The target was 6-carboxy-5,6,7,8-tetrahydropterin synthase.

Target sequence: MYINRIALEFDAAHRLLRYKGKCESPHGHTFKAEIFLRGESLNEKSFLLDFVEVKQRIGQWIESHWDHAFLLNDQDEELVQALSRVEGARLYLFPGENPSTEVMARRLFEEARRMYGERIWKVRIWESPRQYAEYLEE

Starting minibinder: SSEEEKDEEFFREKGYEFSDKLSEIRKNENLSEEDREDIKKIIKLYPEMYNKEKSKEEREKLAEEIKKRLEKLEEKLKSQ

Backbone model:
């Protein structure tokens, strides 16, 4: 079994609806996303996948959608409406769910799987140097 | 899984597809006032697509309407 790990960083803000505590206030993190690849065979260049290419492609998705963005539950109507009027504000809507670190990990996993299939084993997202969430499927 | 779970997964996946497109559209530096109004209309349709009191067919029609509005905006902005 071969395993690769790729890391990417991005800055984003989020808010969690109906959460008791500081996360109900919109706030930001420098997130670290870790993408774990696995497989039993290598290609003709002895790679599981070209992880430079994988990092670039997933990195482009993050740059396009999450980096320097406000990650919001689409039902957060007051905040979505307010930020929609702010020139230059980047928004990414989470349909029907809070943008928790857990949901972010699942969303990025789903996108990575759409790009690369079952070789994407797991996504881990750190919201701080000491706290992370993971998502994987069997 | 139940058919309800499959339906909700379908609409969640559609919602994220739309969110990807919407985030790209909103980064365009040449959005007109008309474009911003169209974007507001699209955003207001999102919660209705997840309204479980609507039939599956109604929710599918809403998803198709959101898709068409997003595609129209994308096409307009490419010509600029």

All structures and binding outcomes described here are computed predictions, not measurements.

## Mutant 1: positions 26 and 47

The binder's Arg26 was changed to Leu and Pro47 to Asp. Arg26, in helix 1, had hydrogen-bonded to the backbone of target Ala89 and packed against Leu91, while Pro47, in helix 2, only grazed target Asp74 and Glu77. Relative to the starting design, the current lead, predicted affinity was sharply lowered.

Leu26 still touched target Leu91, but its hydrocarbon side chain could not hydrogen-bond. Asp47 bonded to target Gln75, and binder Ser23 lost its bond to target His65. Either mutation could have been responsible.

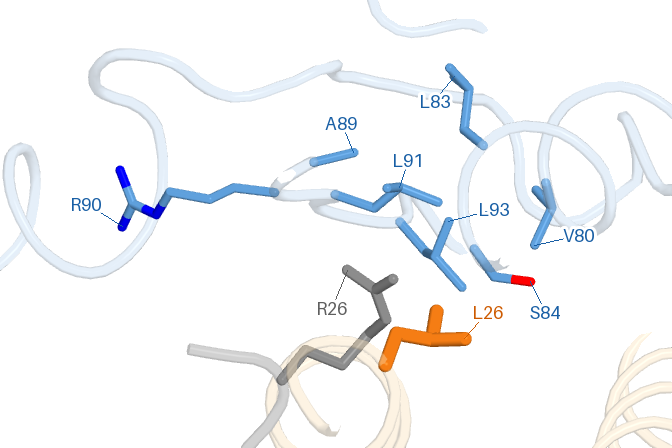
Arg26 to Leu near target Ala89, Arg90 and Leu91, with the old side chain gray, the new one orange and target residues blue. Each close-up shows one of several predicted models, with close polar atoms joined by dashes; only those that persist from model to model count as bonds in the text.

## Mutant 2: positions 23 and 27

Ser23 became Lys and Lys27 became Arg, both in helix 1. They had hydrogen-bonded to target His65 and the backbone of target Ser64, respectively. With these mutations included, the binder was predicted to fall far short of the current lead.

The binder shifted: Lys23 reached target Leu91, Arg27 found no stable partner, and binder Ser19 left the target's strand at Tyr92 and Leu93. A long lysine may not have fitted where serine had sat.

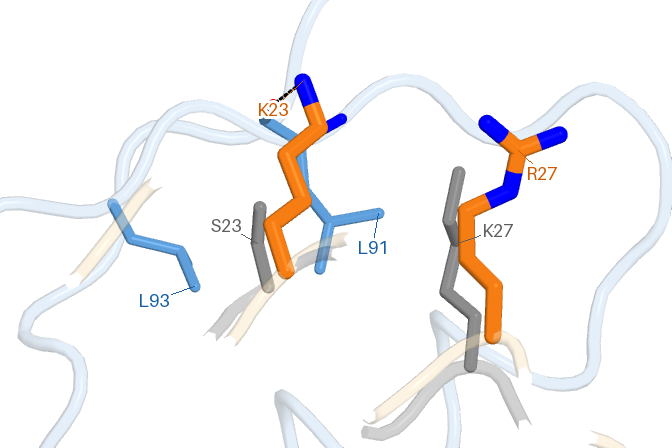
Ser23 to Lys and Lys27 to Arg, with target Leu91 and Leu93 and the old binder overlaid on the new pose.

## Mutant 3: positions 12 and 20

Next came Arg12 to Ile and Asp20 to Glu in helix 1. Arg12 had rested against the like-charged target Arg106. Asp20 had packed against target Trp61 and His65, hydrogen-bonded to Tyr92 and formed a salt bridge with Arg107. The pair worsened predicted binding severely.

The binder could not be placed reliably, leaving no new contacts to interpret. Glutamate keeps the charge but adds a carbon, perhaps too much for this closely surrounded site, although Ile12 may also have contributed.

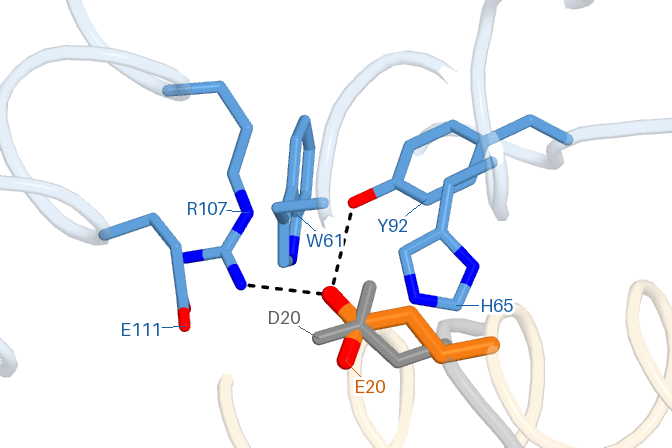
Asp20 to Glu, with target Trp61, His65, Tyr92, Arg107 and Glu111.

## Mutant 4: position 27

Lys27 to Arg was tested alone. The lysine had bonded to the backbone of target Ser64, near the positive Arg90. The mutation made the predicted interaction neither stronger nor weaker.

Arg27 hydrogen-bonded to the backbone of target Glu63, Ser64 and Asp67 and packed against Ser64, His65 and Arg90. Its broad guanidinium group suits backbone carbonyls, yet the extra contacts brought no evident gain. Its harmlessness here pointed to Lys23 as the likely problem in mutant 2.

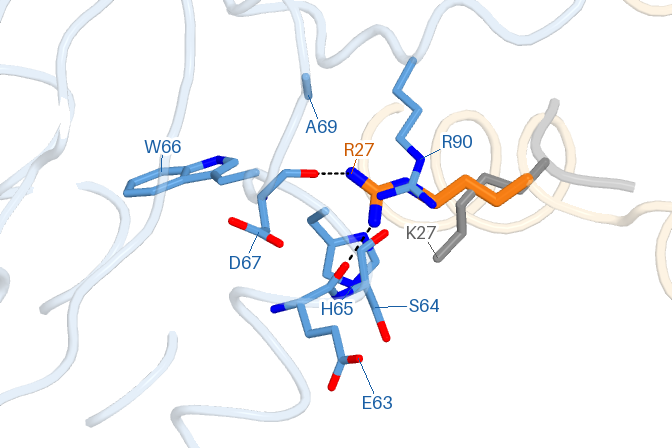
Lys27 to Arg, with target Glu63, Ser64, His65, Asp67 and Arg90.

## Mutant 5: position 23

Ser23 to Ala removed the hydroxyl that had bonded to target His65. As far as predicted binding went, the mutation was neutral.

Ala23 packed against that histidine, and binder Glu24 and the backbone of Asp20 hydrogen-bonded to it instead. Small size seemed to matter more here than the hydroxyl.

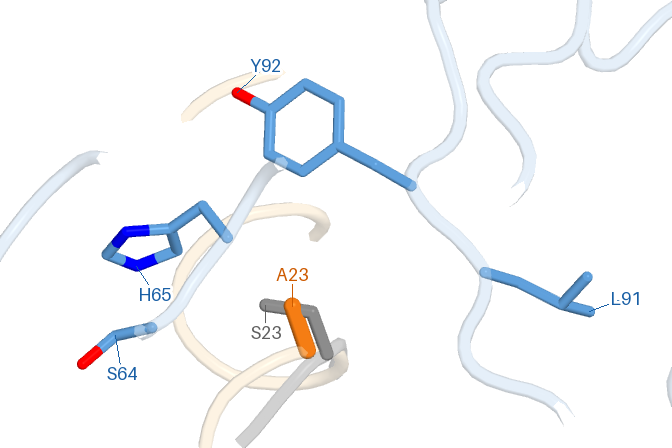
Ser23 to Ala, with target Ser64, His65, Leu91 and Tyr92.

## Mutant 6: positions 16 and 26

Tyr16 went to Ser and Arg26 to Glu. Tyr16, in helix 1, had lain against target Tyr92, Phe94, Pro95 and Arg107 and bonded to Glu97; Arg26 had held target Ala89 and Leu91. With these mutations, the binder was expected to bind far less avidly.

No trustworthy binding arrangement emerged. Serine gave up a large packing surface and glutamate reversed a charge, and either might have undone the interface.

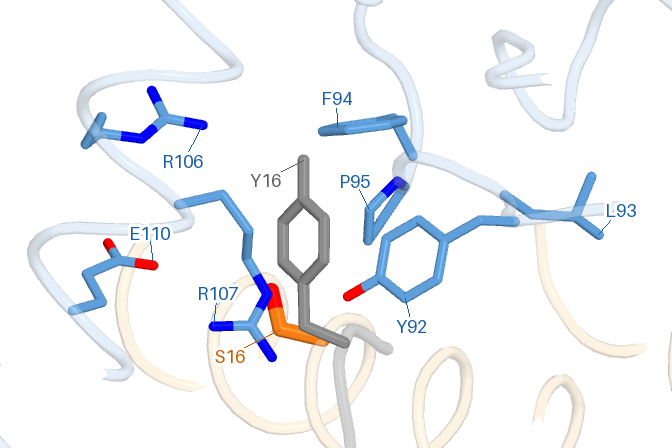
Tyr16 to Ser, with target Tyr92, Phe94, Pro95 and Arg107.

## Mutant 7: positions 20 and 23

Asp20 to Gln was paired with Ser23 to Asn. Asp20 had engaged target Tyr92 and Arg107, and both residues had touched His65. Compared with the current lead, computed affinity was lowered.

The binder moved, with Gln20 bonding to the backbone of target Leu93 and Asn23 to that of Leu91. Losing the salt bridge, or enlarging either side chain, plausibly pushed helix 1 out of place.

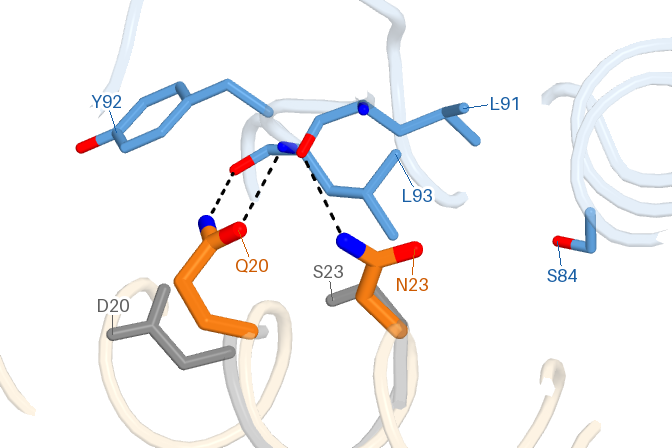
Asp20 to Gln and Ser23 to Asn, with target Leu91, Tyr92 and Leu93 and the old binder superimposed on the new pose.

## Mutant 8: position 26

Arg26, which had contacted target Leu91 and the backbone of Ala89, was changed to Gln. As long as it carried this mutation, the binder was predicted to outbind the current lead, so Gln26 was kept.

Gln26 packed against target Arg90 and Leu91 and hydrogen-bonded to the Leu91 backbone. A neutral amide can pair with a strand's exposed edge without bringing positive charge near Arg90, which may explain the gain.

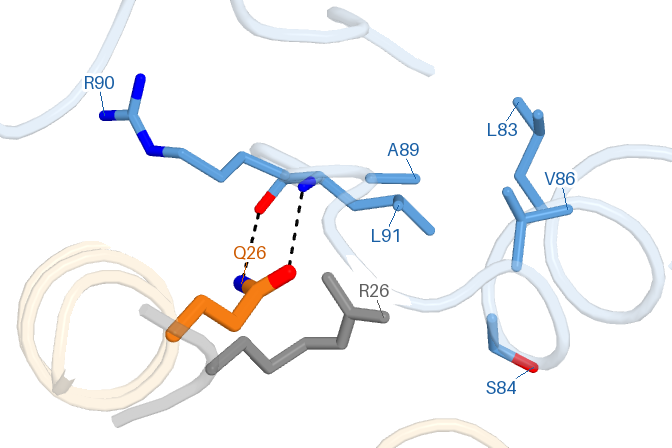
Arg26 to Gln, with target Ala89, Arg90 and Leu91.

## Mutant 9: positions 23 and 27

Ser23 to Ala and Lys27 to Arg were combined on the new lead. There, Ser23 had bonded to target His65, and Lys27 had packed against target Ser64 and Arg90. The pair improved predicted binding and was carried forward.

Ala23 sat against target His65, which gained a bond from binder Glu24, and Arg27 again gripped the backbone of target Glu63, Ser64 and Asp67. Each mutation had been neutral alone in the starting design, so the benefit may have depended on their pairing, on Gln26, or on both.

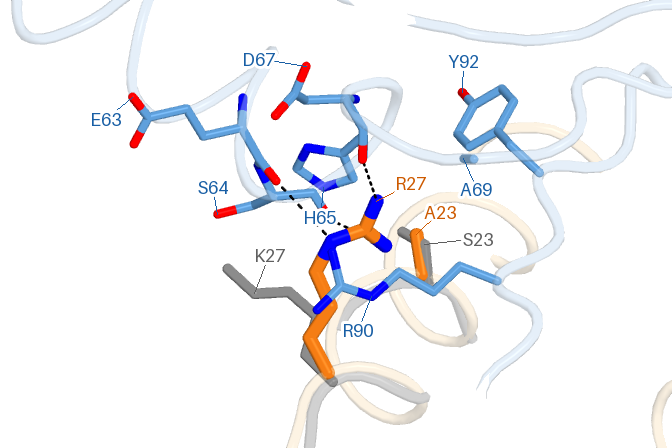
Ser23 to Ala and Lys27 to Arg, with target Glu63, Ser64, His65, Asp67 and Arg90.

## Mutant 10: positions 16 and 50

Tyr16 became His and Tyr50, in helix 2, became Glu. Both tyrosines had touched target Pro95, with Tyr16 also reaching Tyr92, Phe94, Glu97 and Arg107, and Tyr50 reaching Asp74. These mutations made the modelled interaction weaker.

His16 kept only target Pro95 and Arg107, while Glu50 stayed on Pro95 near the negative Asp74. A smaller, more polar ring or charge repulsion could have been the cause.

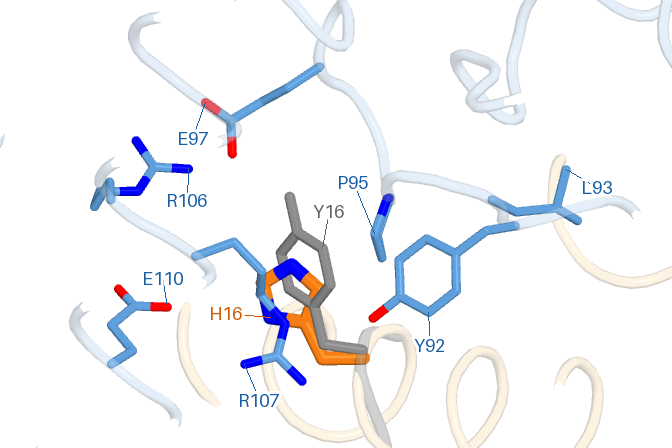
Tyr16 to His, with target Tyr92, Pro95, Glu97 and Arg107.

## Mutant 11: positions 20 and 23

Asp20 was replaced by Ile and Ala23 by Tyr. Both had packed against target His65, and Asp20 had also bonded to Tyr92 and Arg107. For predicted binding, the pair was highly detrimental.

The binder docked differently, with both new residues on target Pro95 and Tyr23 bonding to Arg107 and Glu110. The original arrangement probably could not survive a lost carboxylate combined with a bulky ring.

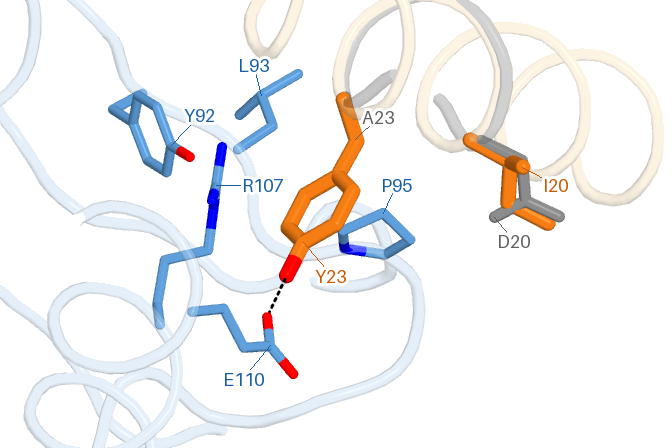
Asp20 to Ile and Ala23 to Tyr, with target Pro95, Arg107 and Glu110 and the old binder laid over the new pose.

## Mutant 12: positions 12 and 15

Arg12 went to Asp and Gly15 to Leu, both in helix 1. In the current lead, Arg12 had formed a salt bridge with target Glu97 near Arg106, and Gly15 had scarcely met target Pro95. With these mutations, the binder was expected to bind less avidly.

Leu15 packed against target Pro95, which Asp12 merely brushed. The lost salt bridge may have outweighed the added packing, though the mutations were not tested separately.

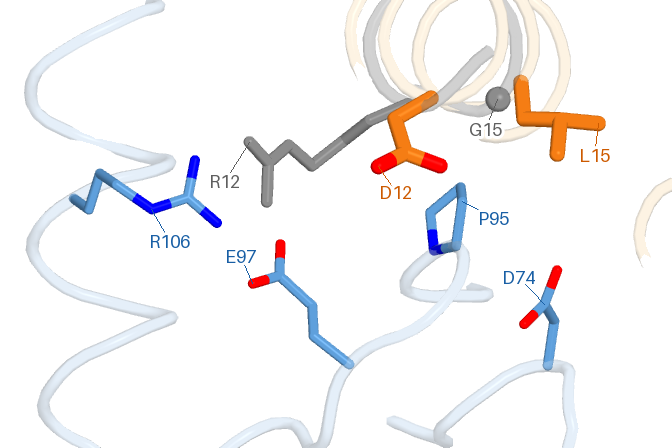
Arg12 to Asp and Gly15 to Leu, with target Pro95, Glu97 and Arg106.

## Mutant 13: positions 16 and 36

Tyr16 to Gln came with Arg36 to Glu. Tyr16 had covered the target patch around Phe94 and Pro95, while Arg36, in helix 2, had lightly touched target Glu87. Relative to the current lead, predicted affinity dropped steeply.

Gln16 touched target Pro95 and bonded to Tyr92 and Arg107, but lost Phe94 and Glu97. Glu36 made no lasting contact. A polar amide may suit this largely nonpolar patch poorly, and target Glu87 may have repelled the new acid.

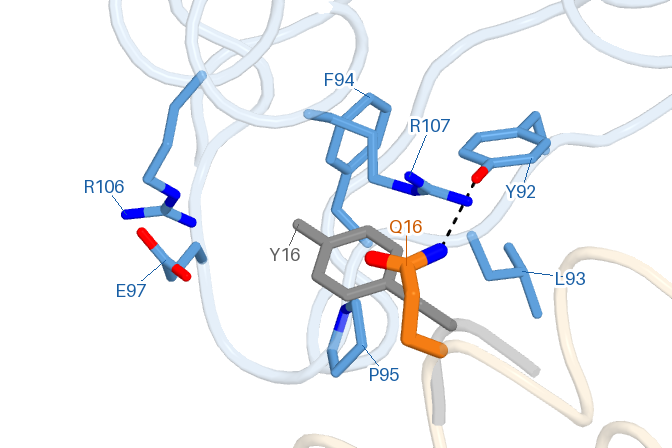
Tyr16 to Gln, with target Tyr92, Phe94, Pro95 and Arg107.

## Mutant 14: positions 44 and 50

In helix 2, Lys44 became Arg and Tyr50 became Asp. Lys44 had grazed target Gln81, and Tyr50 had packed against target Asp74 and Pro95. With both included, the binder was predicted to outperform the current lead, and it took over that role.

Arg44 remained marginal. Asp50 kept the packing and bonded to the backbone of target Gly96, despite the like-charged Asp74. Binder Arg36 gained a salt bridge with target Glu87, and binder Tyr46 a bond to the target's Leu93 backbone. The short aspartate may have let helix 2 settle better, but neither mutation was isolated.

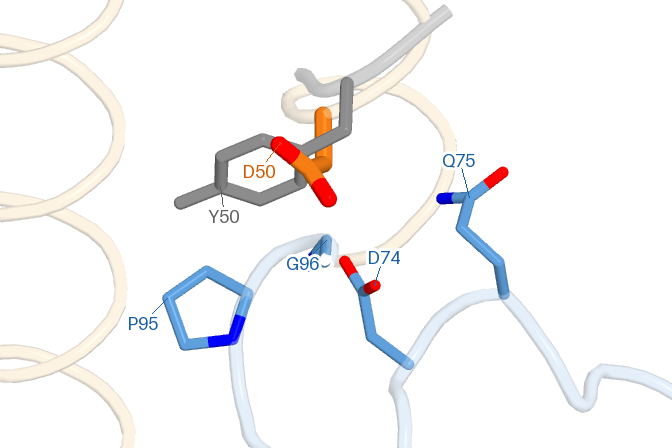
Tyr50 to Asp, with target Asp74, Pro95 and Gly96.

## Mutant 15: position 19

Ser19, in helix 1, was changed to Val. It had packed against target Tyr92 and hydrogen-bonded to the backbone of Leu93. The mutation worsened computed binding.

Val19 touched both target residues but made no hydrogen bond. Extra nonpolar contact apparently could not compensate for removing a hydroxyl from the strand's edge.

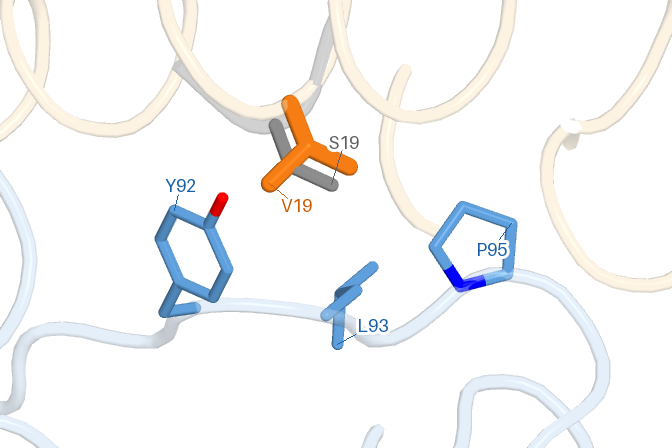
Ser19 to Val, with target Tyr92, Leu93 and Pro95.

## Mutant 16: positions 23 and 24

Ala23 went to Pro and Glu24 to Asp. Both had packed against target His65, and Glu24 had also bonded to it. The mutations made the predicted interaction much weaker.

Pro23 stayed on target His65, but Asp24 only skimmed Ser64, and binder Arg27 lost target Glu63 and His65. Proline may have distorted helix 1, and aspartate was probably too short to reach the histidine.

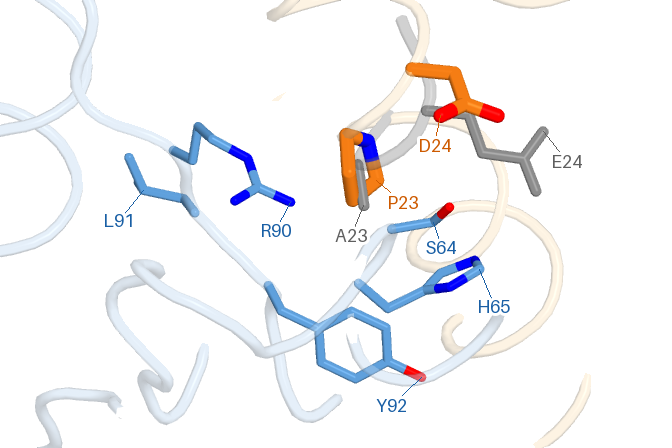
Ala23 to Pro and Glu24 to Asp, with target Ser64, His65 and Arg90.

## Mutant 17: position 43

Ile43, which had packed from helix 2 against target Ser84, became Met. In terms of predicted binding, the mutation was neutral, and the lead was unchanged.

Met43 reached target Leu91 and Leu93, and its backbone bonded to Gln81. Binder Tyr46 lost its bond to the target's Leu93 backbone, perhaps cancelling the gain.

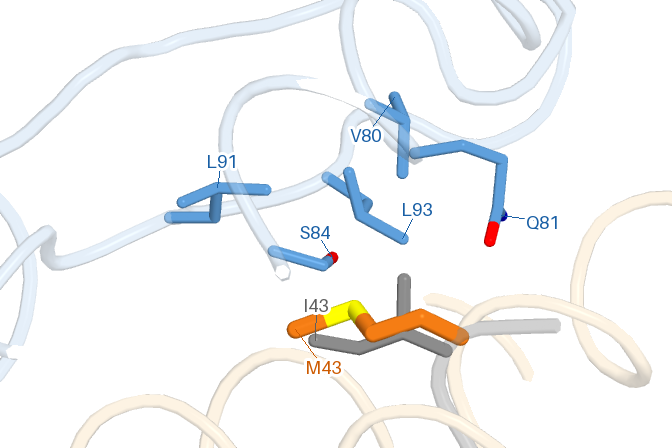
Ile43 to Met, with target Gln81, Ser84, Leu91 and Leu93.

## Mutant 18: position 16

Tyr16 to Leu removed the ring that had contacted target Tyr92, Phe94, Pro95, Glu97 and Arg107. With this mutation, the binder was expected to bind about as before, and Tyr16 stayed in the lead.

Leu16 packed only against target Pro95 and Arg107, so neither the ring nor its hydrogen bond seemed essential. His16 had touched the same residues, suggesting that nonpolar bulk mattered, although His, Gln and Ser were each tried only alongside another mutation.

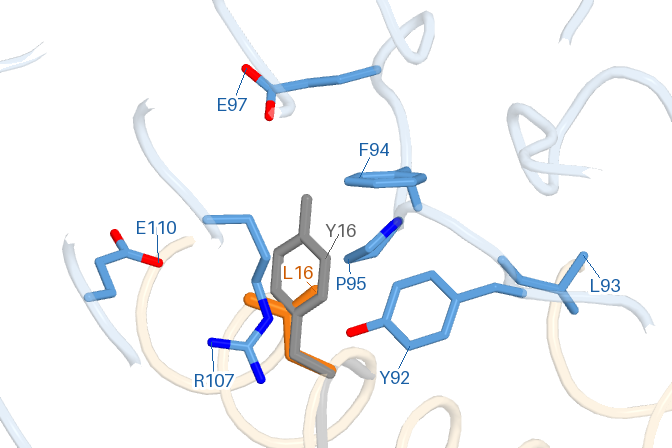
Tyr16 to Leu, with target Tyr92, Phe94, Pro95, Glu97 and Arg107.

## What the target wants

The best design was mutant 14, carrying Ser23 to Ala, Arg26 to Gln, Lys27 to Arg, Lys44 to Arg and Tyr50 to Asp. Its predicted binding was far better than the starting design's, with a confidently modelled interface.

Final sequence: SSEEEKDEEFFREKGYEFSDKLAEIQRNENLSEEDREDIKKIIRLYPEMDNKEKSKEEREKLAEEIKKRLEKLEEKLKSQ

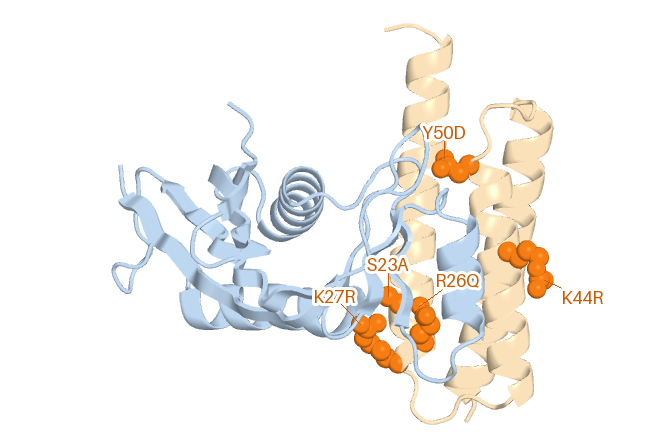
The final complex, with the target pale blue, the binder pale orange and side chains that differ from the start as orange spheres.

Helix 1 carried most of the interface. The predictions favored a large hydrophobic residue at binder position 16 against target Pro95 and Arg107, and Asp20 paired with target Tyr92 and Arg107. They favored hydrogen bonds to the target's backbone, from Ser19 to Leu93, Gln26 to Leu91, and Arg27 to Glu63, Ser64 and Asp67. Beside target His65, they favored Ala or Ser at position 23 and the reach of Glu24.

In helix 2, the favored design set Arg36 against target Glu87, Tyr46 against Leu93 and Asp50 against Gly96, while position 43 accepted Ile or Met.

The predictions argued against Val19 and, less directly because the mutations came in pairs, against bulk or proline at 23, replacing Asp20, shortening Glu24, putting Ser, His or Gln at 16, and turning the arginines at 12, 26 or 36 into acids.